# A minibinder against a Flavobacterium lipocalin-like protein

The target is a lipocalin-like domain-containing protein from Flavobacterium, or possibly one domain of it: MVLSLFTFANCKNNQDKILGGTWSIKEIRVNQKNFLPFLYVNTFGFHCEDKSAWFHASYFFESDKLANWEVVENNGIFDSIKIKSKIKIYNDSFKIKITKSTESEQLHLIMESKNVYISAYKIVDDY

The starting binder has 66 residues: NEEEEILEEFRRKLLKQYGEEIAEGEENGDPNVMTEEEAEEKADEFIEEYGEEWLEFFKDLKELQQ

Here is the predicted structure of the unmutated complex.
Amino acid sequence: MVLSLFTFANCKNNQDKILGGTWSIKEIRVNQKNFLPFLYVNTFGFHCEDKSAWFHASYFFESDKLANWEVVENNGIFDSIKIKSKIKIYNDSFKIKITKSTESEQLHLIMESKNVYISAYKIVDDY
Amino acid sequence: NEEEEILEEFRRKLLKQYGEEIAEGEENGDPNVMTEEEAEEKADEFIEEYGEEWLEFFKDLKELQQ
């Protein structure tokens, strides 16, 4: 059944809508070391319709445009996202925290796994 | 020895990326595109600043493949 006539029709819940889109990386650490200089492009994205994700290449790995993501709730609270990717630093479960700036209305995402810390701001909504 | 080979590979990757930027800038008529000499200097400065971190990440990322 084709239910999507427009972008928002396929985002089934508010969690996925909030995460869907393009995020601009402000900070990324791998094993507590600054990884940002080694990224070719400081963005990544989630698509809420098909739960796909995309990550750009770095000096250490090729891009992955075919990654997948899923939010995992504990006790009705958003607290983690599981990402499946060919890129090992992203292929993990991340605790997430999303806040909204009262001044700019900009969404800020913090993602943390065992080895990786990411701080990013949303720059494009998913459509 | 091994570290020198790894850093030389990193330098080649930097120069390849800078070369693509030079070619794109020349194609677009950008008067501010860097020269090949500037690219060489930029690569050397990047390795001086980030070479140790590159080596550490090289090891870290191999271990994450477990």

The site is rich in aromatic side chains. The target presents P37 and F38 on a helix, V30 on a strand, and F35, Y40, Y59 and F60 on loops, along with the polar N31, K33 and N34. Two binder helices lie against this surface. Every structure and binding effect here is a prediction, and nothing has been measured. Each design is built on the running best and compared with it.

## Facing the aromatic patch

The binder's Q17, on the first helix, rests against the target's Y40. Does Q17->H compromise binding? No, predicted binding is intact, though no better, so the starting design stays. The histidine reaches both Y40 and Y59 on the target, and the binder's W54 also meets Y59, but these added contacts bring no clear gain.

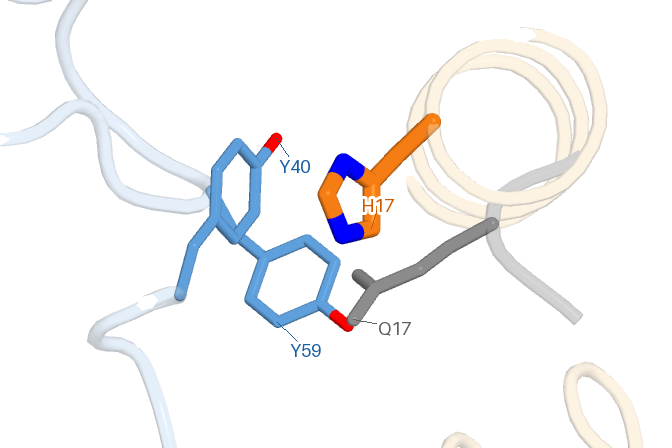
Q17->H beside the target's Y40 and Y59, with the old side chain gray, the new one orange and target residues blue. Each close-up shows one of several predicted models, with close polar atoms joined by dashes; the text goes by what most predictions agree on, which may be fewer bonds.

On the same helix, the binder's F10 lies against the target's F38 and Y59. Can you tell whether F10->L improves or worsens binding? It worsens it greatly in the prediction, and F10 stays. The model cannot place this binder reliably, so there are no new contacts to read. Leucine is still hydrophobic, which suggests that the flat ring itself suits these aromatic neighbors.

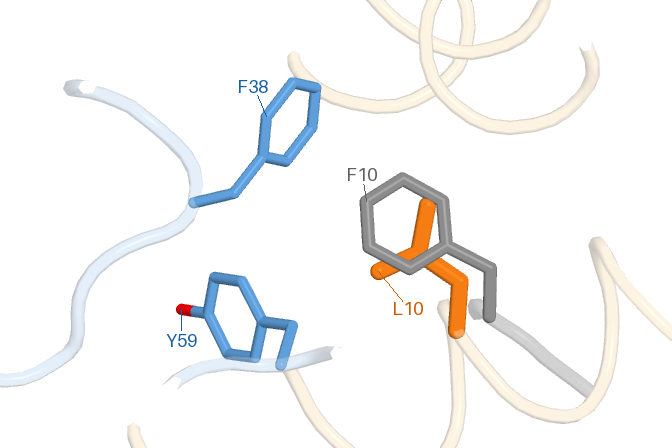
F10->L with the target's F38 and Y59.

The binder's W54, on the second helix, touches the target's F38 and F60. True or false: W54->Q strengthens binding? False; computed binding is much weaker, and the replacement is dropped. Again no dependable arrangement emerges. A small polar amide is probably a poor substitute for a broad ring against phenylalanines.

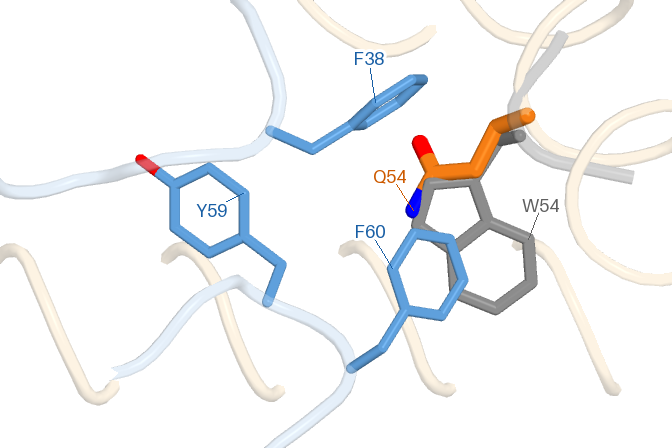
W54->Q with the target's F38, Y59 and F60.

## The target's loops

The binder's D60 forms a hydrogen bond with the target's N31 and a salt bridge with its K33. Does D60->E compromise binding? Yes, predicted binding is weaker, so aspartate stays. The modelled complex is too uncertain to inspect. Since the charge is unchanged, the likely problem is reach: an extra methylene may push the carboxylate past its partners.

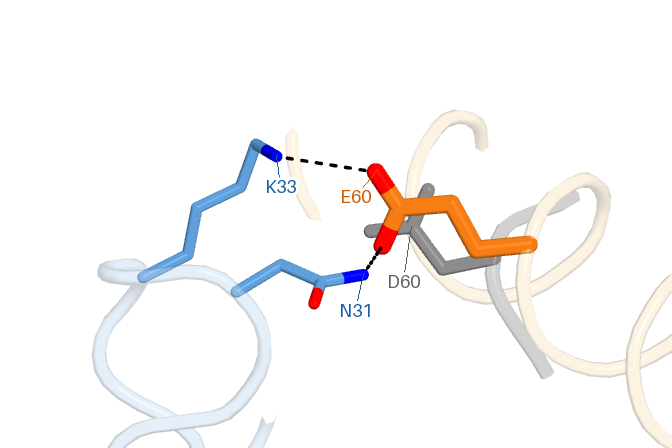
D60->E with the target's N31 and K33.

The binder's F58 only grazes the target's F60. Will F58->K improve or worsen binding? It improves it in the model, and this design becomes the running best. The lysine makes fuller contact with F60, while the binder's W54 gains the target's Y59 and its D60 settles against the target's N31. Lysine's long hydrocarbon stem can lie along a ring with its charge left in water, which may suit this edge of the interface.

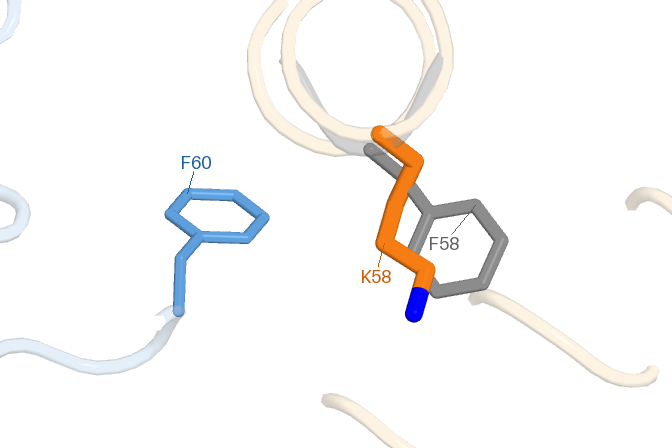
F58->K with the target's F60.

With K58 in place, the binder's Q17 just brushes the target's Y40 and Y59. True or false: Q17->H strengthens binding here? True, predicted binding improves, and H17 is carried forward. Its ring rests against both tyrosines, plausibly filling space that glutamine leaves open. The same replacement was neutral in the starting design, so its value evidently depends on the rest of the binder.

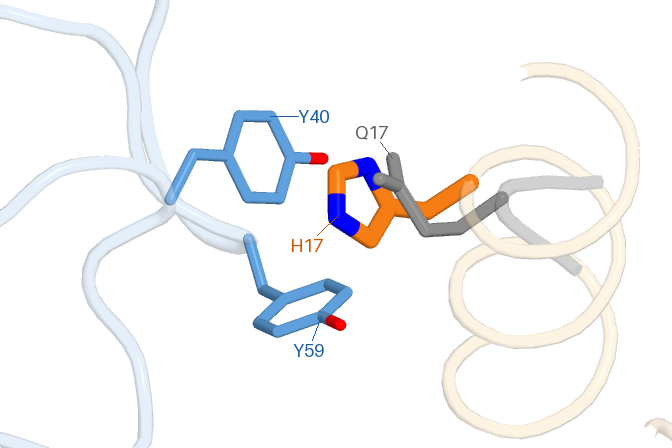
Q17->H in the K58 binder, with the target's Y40 and Y59.

## The middle of the second helix

The binder's E53 sits against the target's F38. Does E53->L compromise binding? It doesn't; it is predicted to strengthen it, and L53 joins the running best. Leucine keeps F38 and adds the target's K33, which also forms a salt bridge with the binder's E56. A nonpolar side chain probably suits the phenyl ring and the lysine's stem better than a carboxylate, which is costly to shield from water.

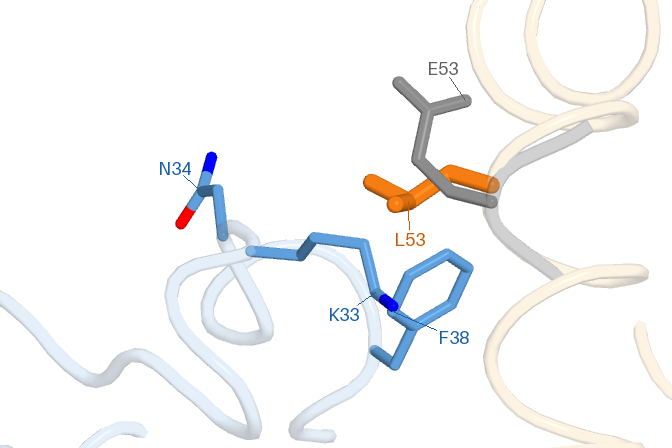
E53->L with the target's K33, N34 and F38.

The binder's W54 now touches the target's F38, Y59 and F60, while its F57 nestles among the target's V30, K33, N34, F35, F38 and F60. Does W54->Y + F57->L improve or worsen binding? The computed result is an improvement, and both are kept. Y54 gives up Y59, L57 gives up N34, and the binder's E56 loses its salt bridge. However, the binder's F10 and K13 gain contact with the target's Y59, K13 through a hydrogen bond to its backbone. Smaller side chains may let the first helix settle closer, though neither replacement can be credited alone.

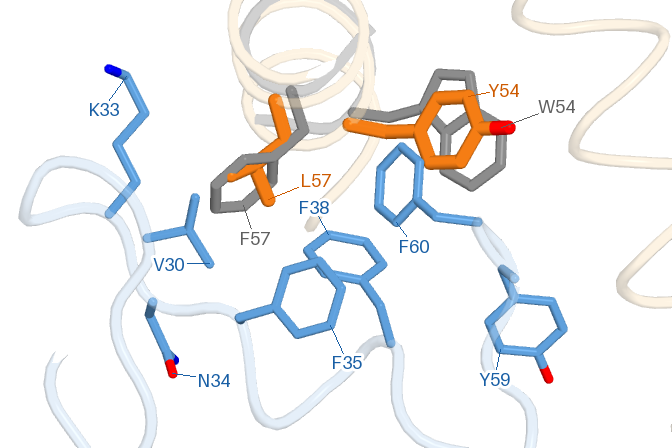
W54->Y + F57->L with the target's V30, K33, N34, F35, F38, Y59 and F60.

The binder's L57 is surrounded by the target's V30, K33, F35, F38 and F60, whereas its L64, in a loop, hardly reaches the target's K88 and N115. True or false: L57->W + L64->S strengthens binding? False; predicted binding falls sharply, and neither is kept. The model finds no trustworthy placement. Tryptophan may be too large for the pocket, but a cost from losing L64 cannot be excluded.

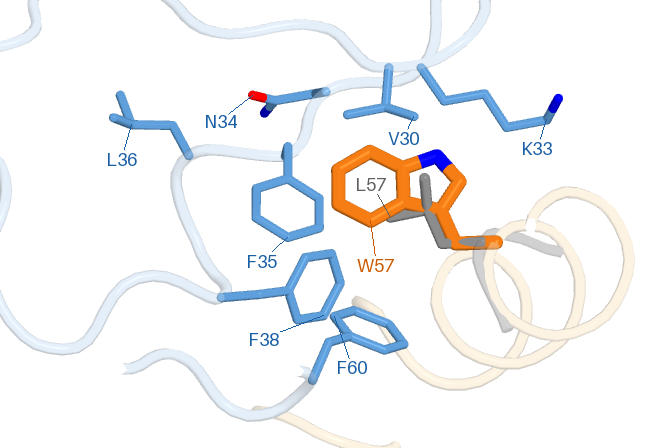
L57->W, laid onto the earlier design's pose, with the target's V30, K33, N34, F35, L36, F38 and F60.

## Around the target's F38 and Y59

The binder's F10 still spans the target's F38 and Y59. Does F10->A compromise binding? Yes, modelled binding is weaker, and phenylalanine stays. Alanine loses F38 and scarcely reaches Y59. The binder's F46 and Y54 pick up contact with that tyrosine, but its K13 and H17 lose contacts there. Both replacements at position 10 point to a need for the ring. The contacts don't explain why leucine cost more than alanine, and the two were tried in different backgrounds.

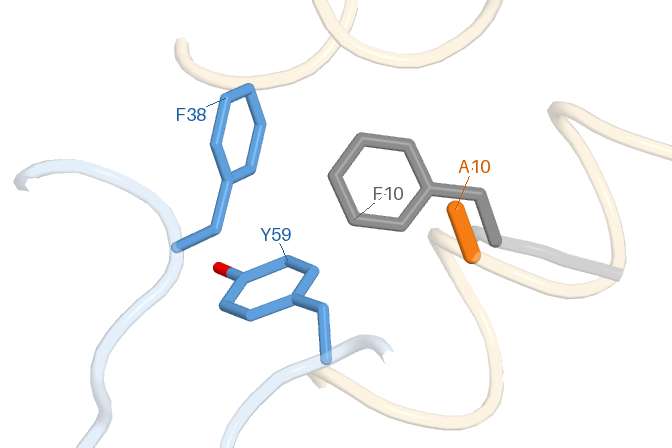
F10->A with the target's F38 and Y59.

The binder's Y50 lies over the target's P37 and F38. Does Y50->R improve or worsen binding? Neither; it looks neutral in the prediction, and Y50 stays. Arginine keeps both contacts, presumably because its long side chain can cover similar ground. The hydrogen bond from the binder's D60 to the target's N31 disappears without evident cost.

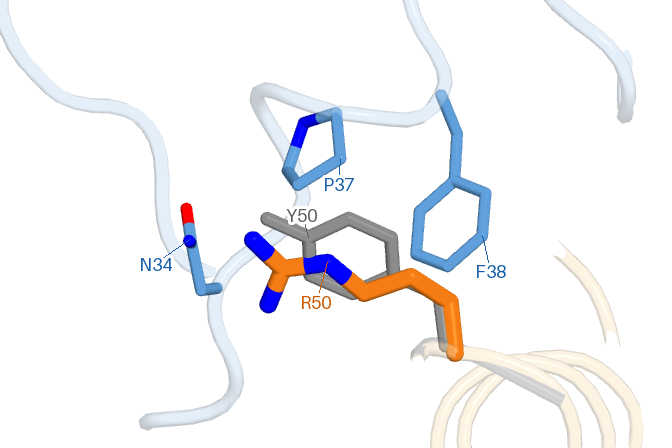
Y50->R with the target's N34, P37 and F38.

The binder's H17 touches the target's Y40 and Y59 and hydrogen-bonds to the latter, while its Y54 meets the target's F38 and F60. True or false: H17->V + Y54->W strengthens binding? False; predicted binding weakens, and the pair is dropped. Valine still touches both tyrosines but cannot make the hydrogen bond. Tryptophan adds Y59, and the binder's D60 loses its bond to the target's N31. The missing histidine bond may matter, but the two replacements cannot be separated here.

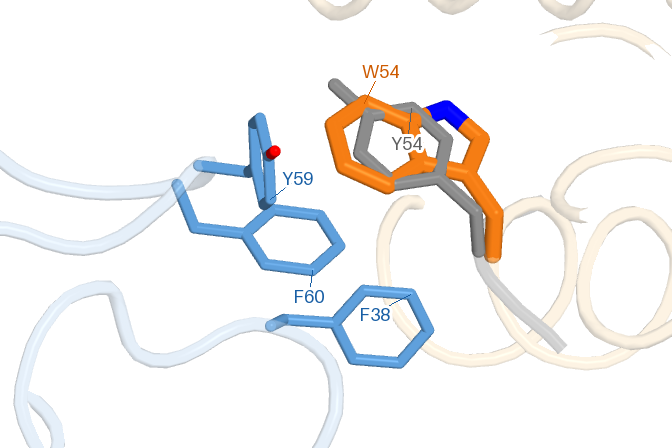
Y54->W with the target's F38, Y59 and F60.

Return to the binder's Y50, over the target's P37 and F38. Does Y50->V compromise binding? No, computed binding is about the same, and the running best is unchanged. Valine touches only F38, and the binder's F46 loses its own contact with that ring. Covering P37 from position 50 appears to add little.

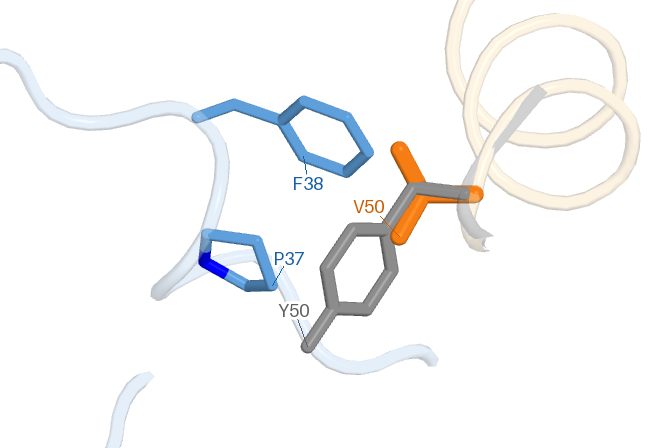
Y50->V with the target's P37 and F38.

The binder's L53 touches the target's K33, N34 and F38, and its Y54 the target's F38 and F60. Will L53->E + Y54->W improve or worsen binding? It worsens it greatly in the model, so both are discarded. Glutamate retains only F38. Tryptophan again reaches the target's Y59, while the binder's K13 and H17 lose their hydrogen bonds to that residue. The earlier gain from E53->L makes glutamate a suspect, but tryptophan may also crowd the first helix.

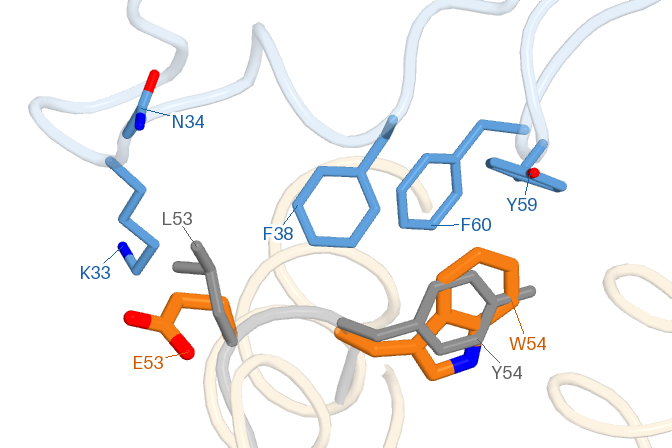
L53->E + Y54->W with the target's K33, N34, F38, Y59 and F60.

## Along the second helix

The binder's E56 leans against the target's K33. True or false: E56->S strengthens binding? False; predicted binding is essentially unchanged, and E56 stays. Serine keeps the contact and adds a hydrogen bond to K33. The glutamate forms no salt bridge in the running best, which may be why its charge is dispensable.

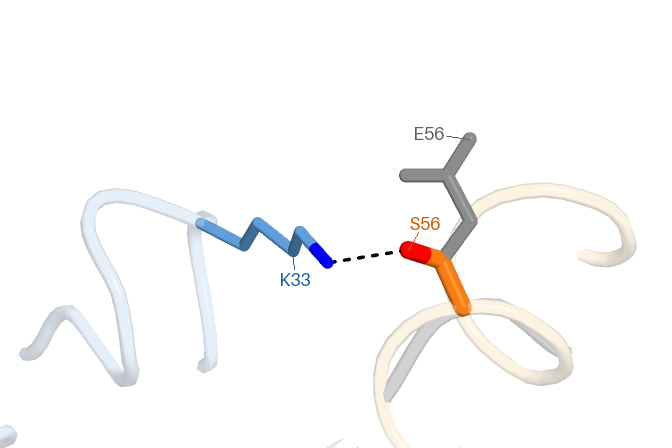
E56->S with the target's K33.

The binder's Y54 bridges the target's F38 and F60. Does Y54->L compromise binding? Yes, severely in the prediction, and tyrosine stays. Leucine keeps only F38. The binder's H17 also loses its hold on the target's Y59, and its D60 the hydrogen bond to the target's N31. Together with the glutamine result, this suggests that position 54 needs an aromatic ring to span both phenylalanines.

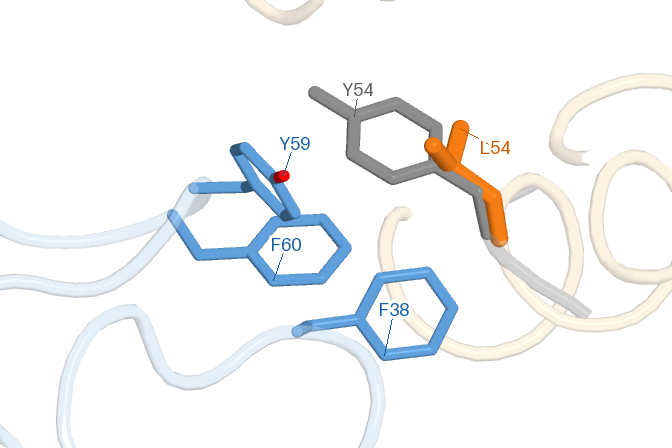
Y54->L with the target's F38, Y59 and F60.

Consider again the binder's Y50, against the target's P37 and F38. Does Y50->E improve or worsen binding? Neither; the computed effect is neutral, and Y50 remains. Glutamate keeps both contacts. Since positive, negative and small nonpolar side chains all fare alike, this position probably lies at a forgiving rim.

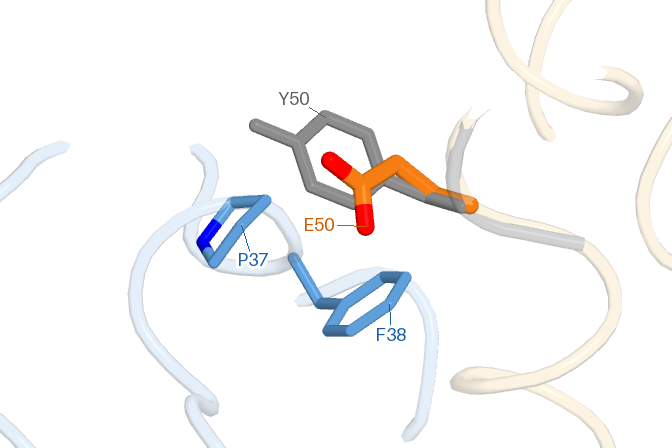
Y50->E with the target's P37 and F38.

## The interface as a whole

The best design carries Q17->H + E53->L + W54->Y + F57->L + F58->K. It is predicted to bind far better than the start, and its interface is modelled with confidence.

Its sequence is: NEEEEILEEFRRKLLKHYGEEIAEGEENGDPNVMTEEEAEEKADEFIEEYGELYLELKKDLKELQQ

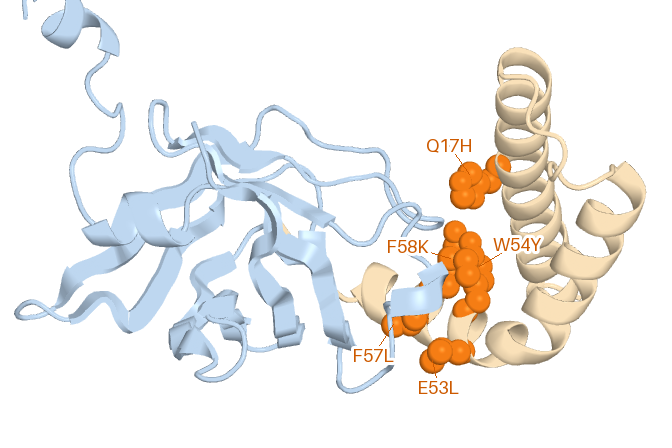
The whole final complex, with the target pale blue, the binder pale orange and side chains that differ from the start as orange spheres.

What does this target want from a binder? The predictions favor a nonpolar core over the target's F38, Y59 and F60, with aromatic rings at binder positions 10 and 54. Leucine is favored at binder position 53, and fits at 57 in company with Y54. The binder's F46 and L61 flank this core, though neither was varied.

Around the core, the predictions favor histidine at binder position 17 for the target's Y40 and Y59, lysine at 58 along the target's F60, and the short aspartate at 60 for the target's N31 and K33. Binder position 50 tolerates varied chemistry, and 56 accepts serine as readily as glutamate.

They argue against removing either core ring, lengthening the binder's D60 or leaving glutamate at 53. Tryptophan at 57, or restored at 54, also calls for caution, although each lost predicted binding strength only in company with another replacement.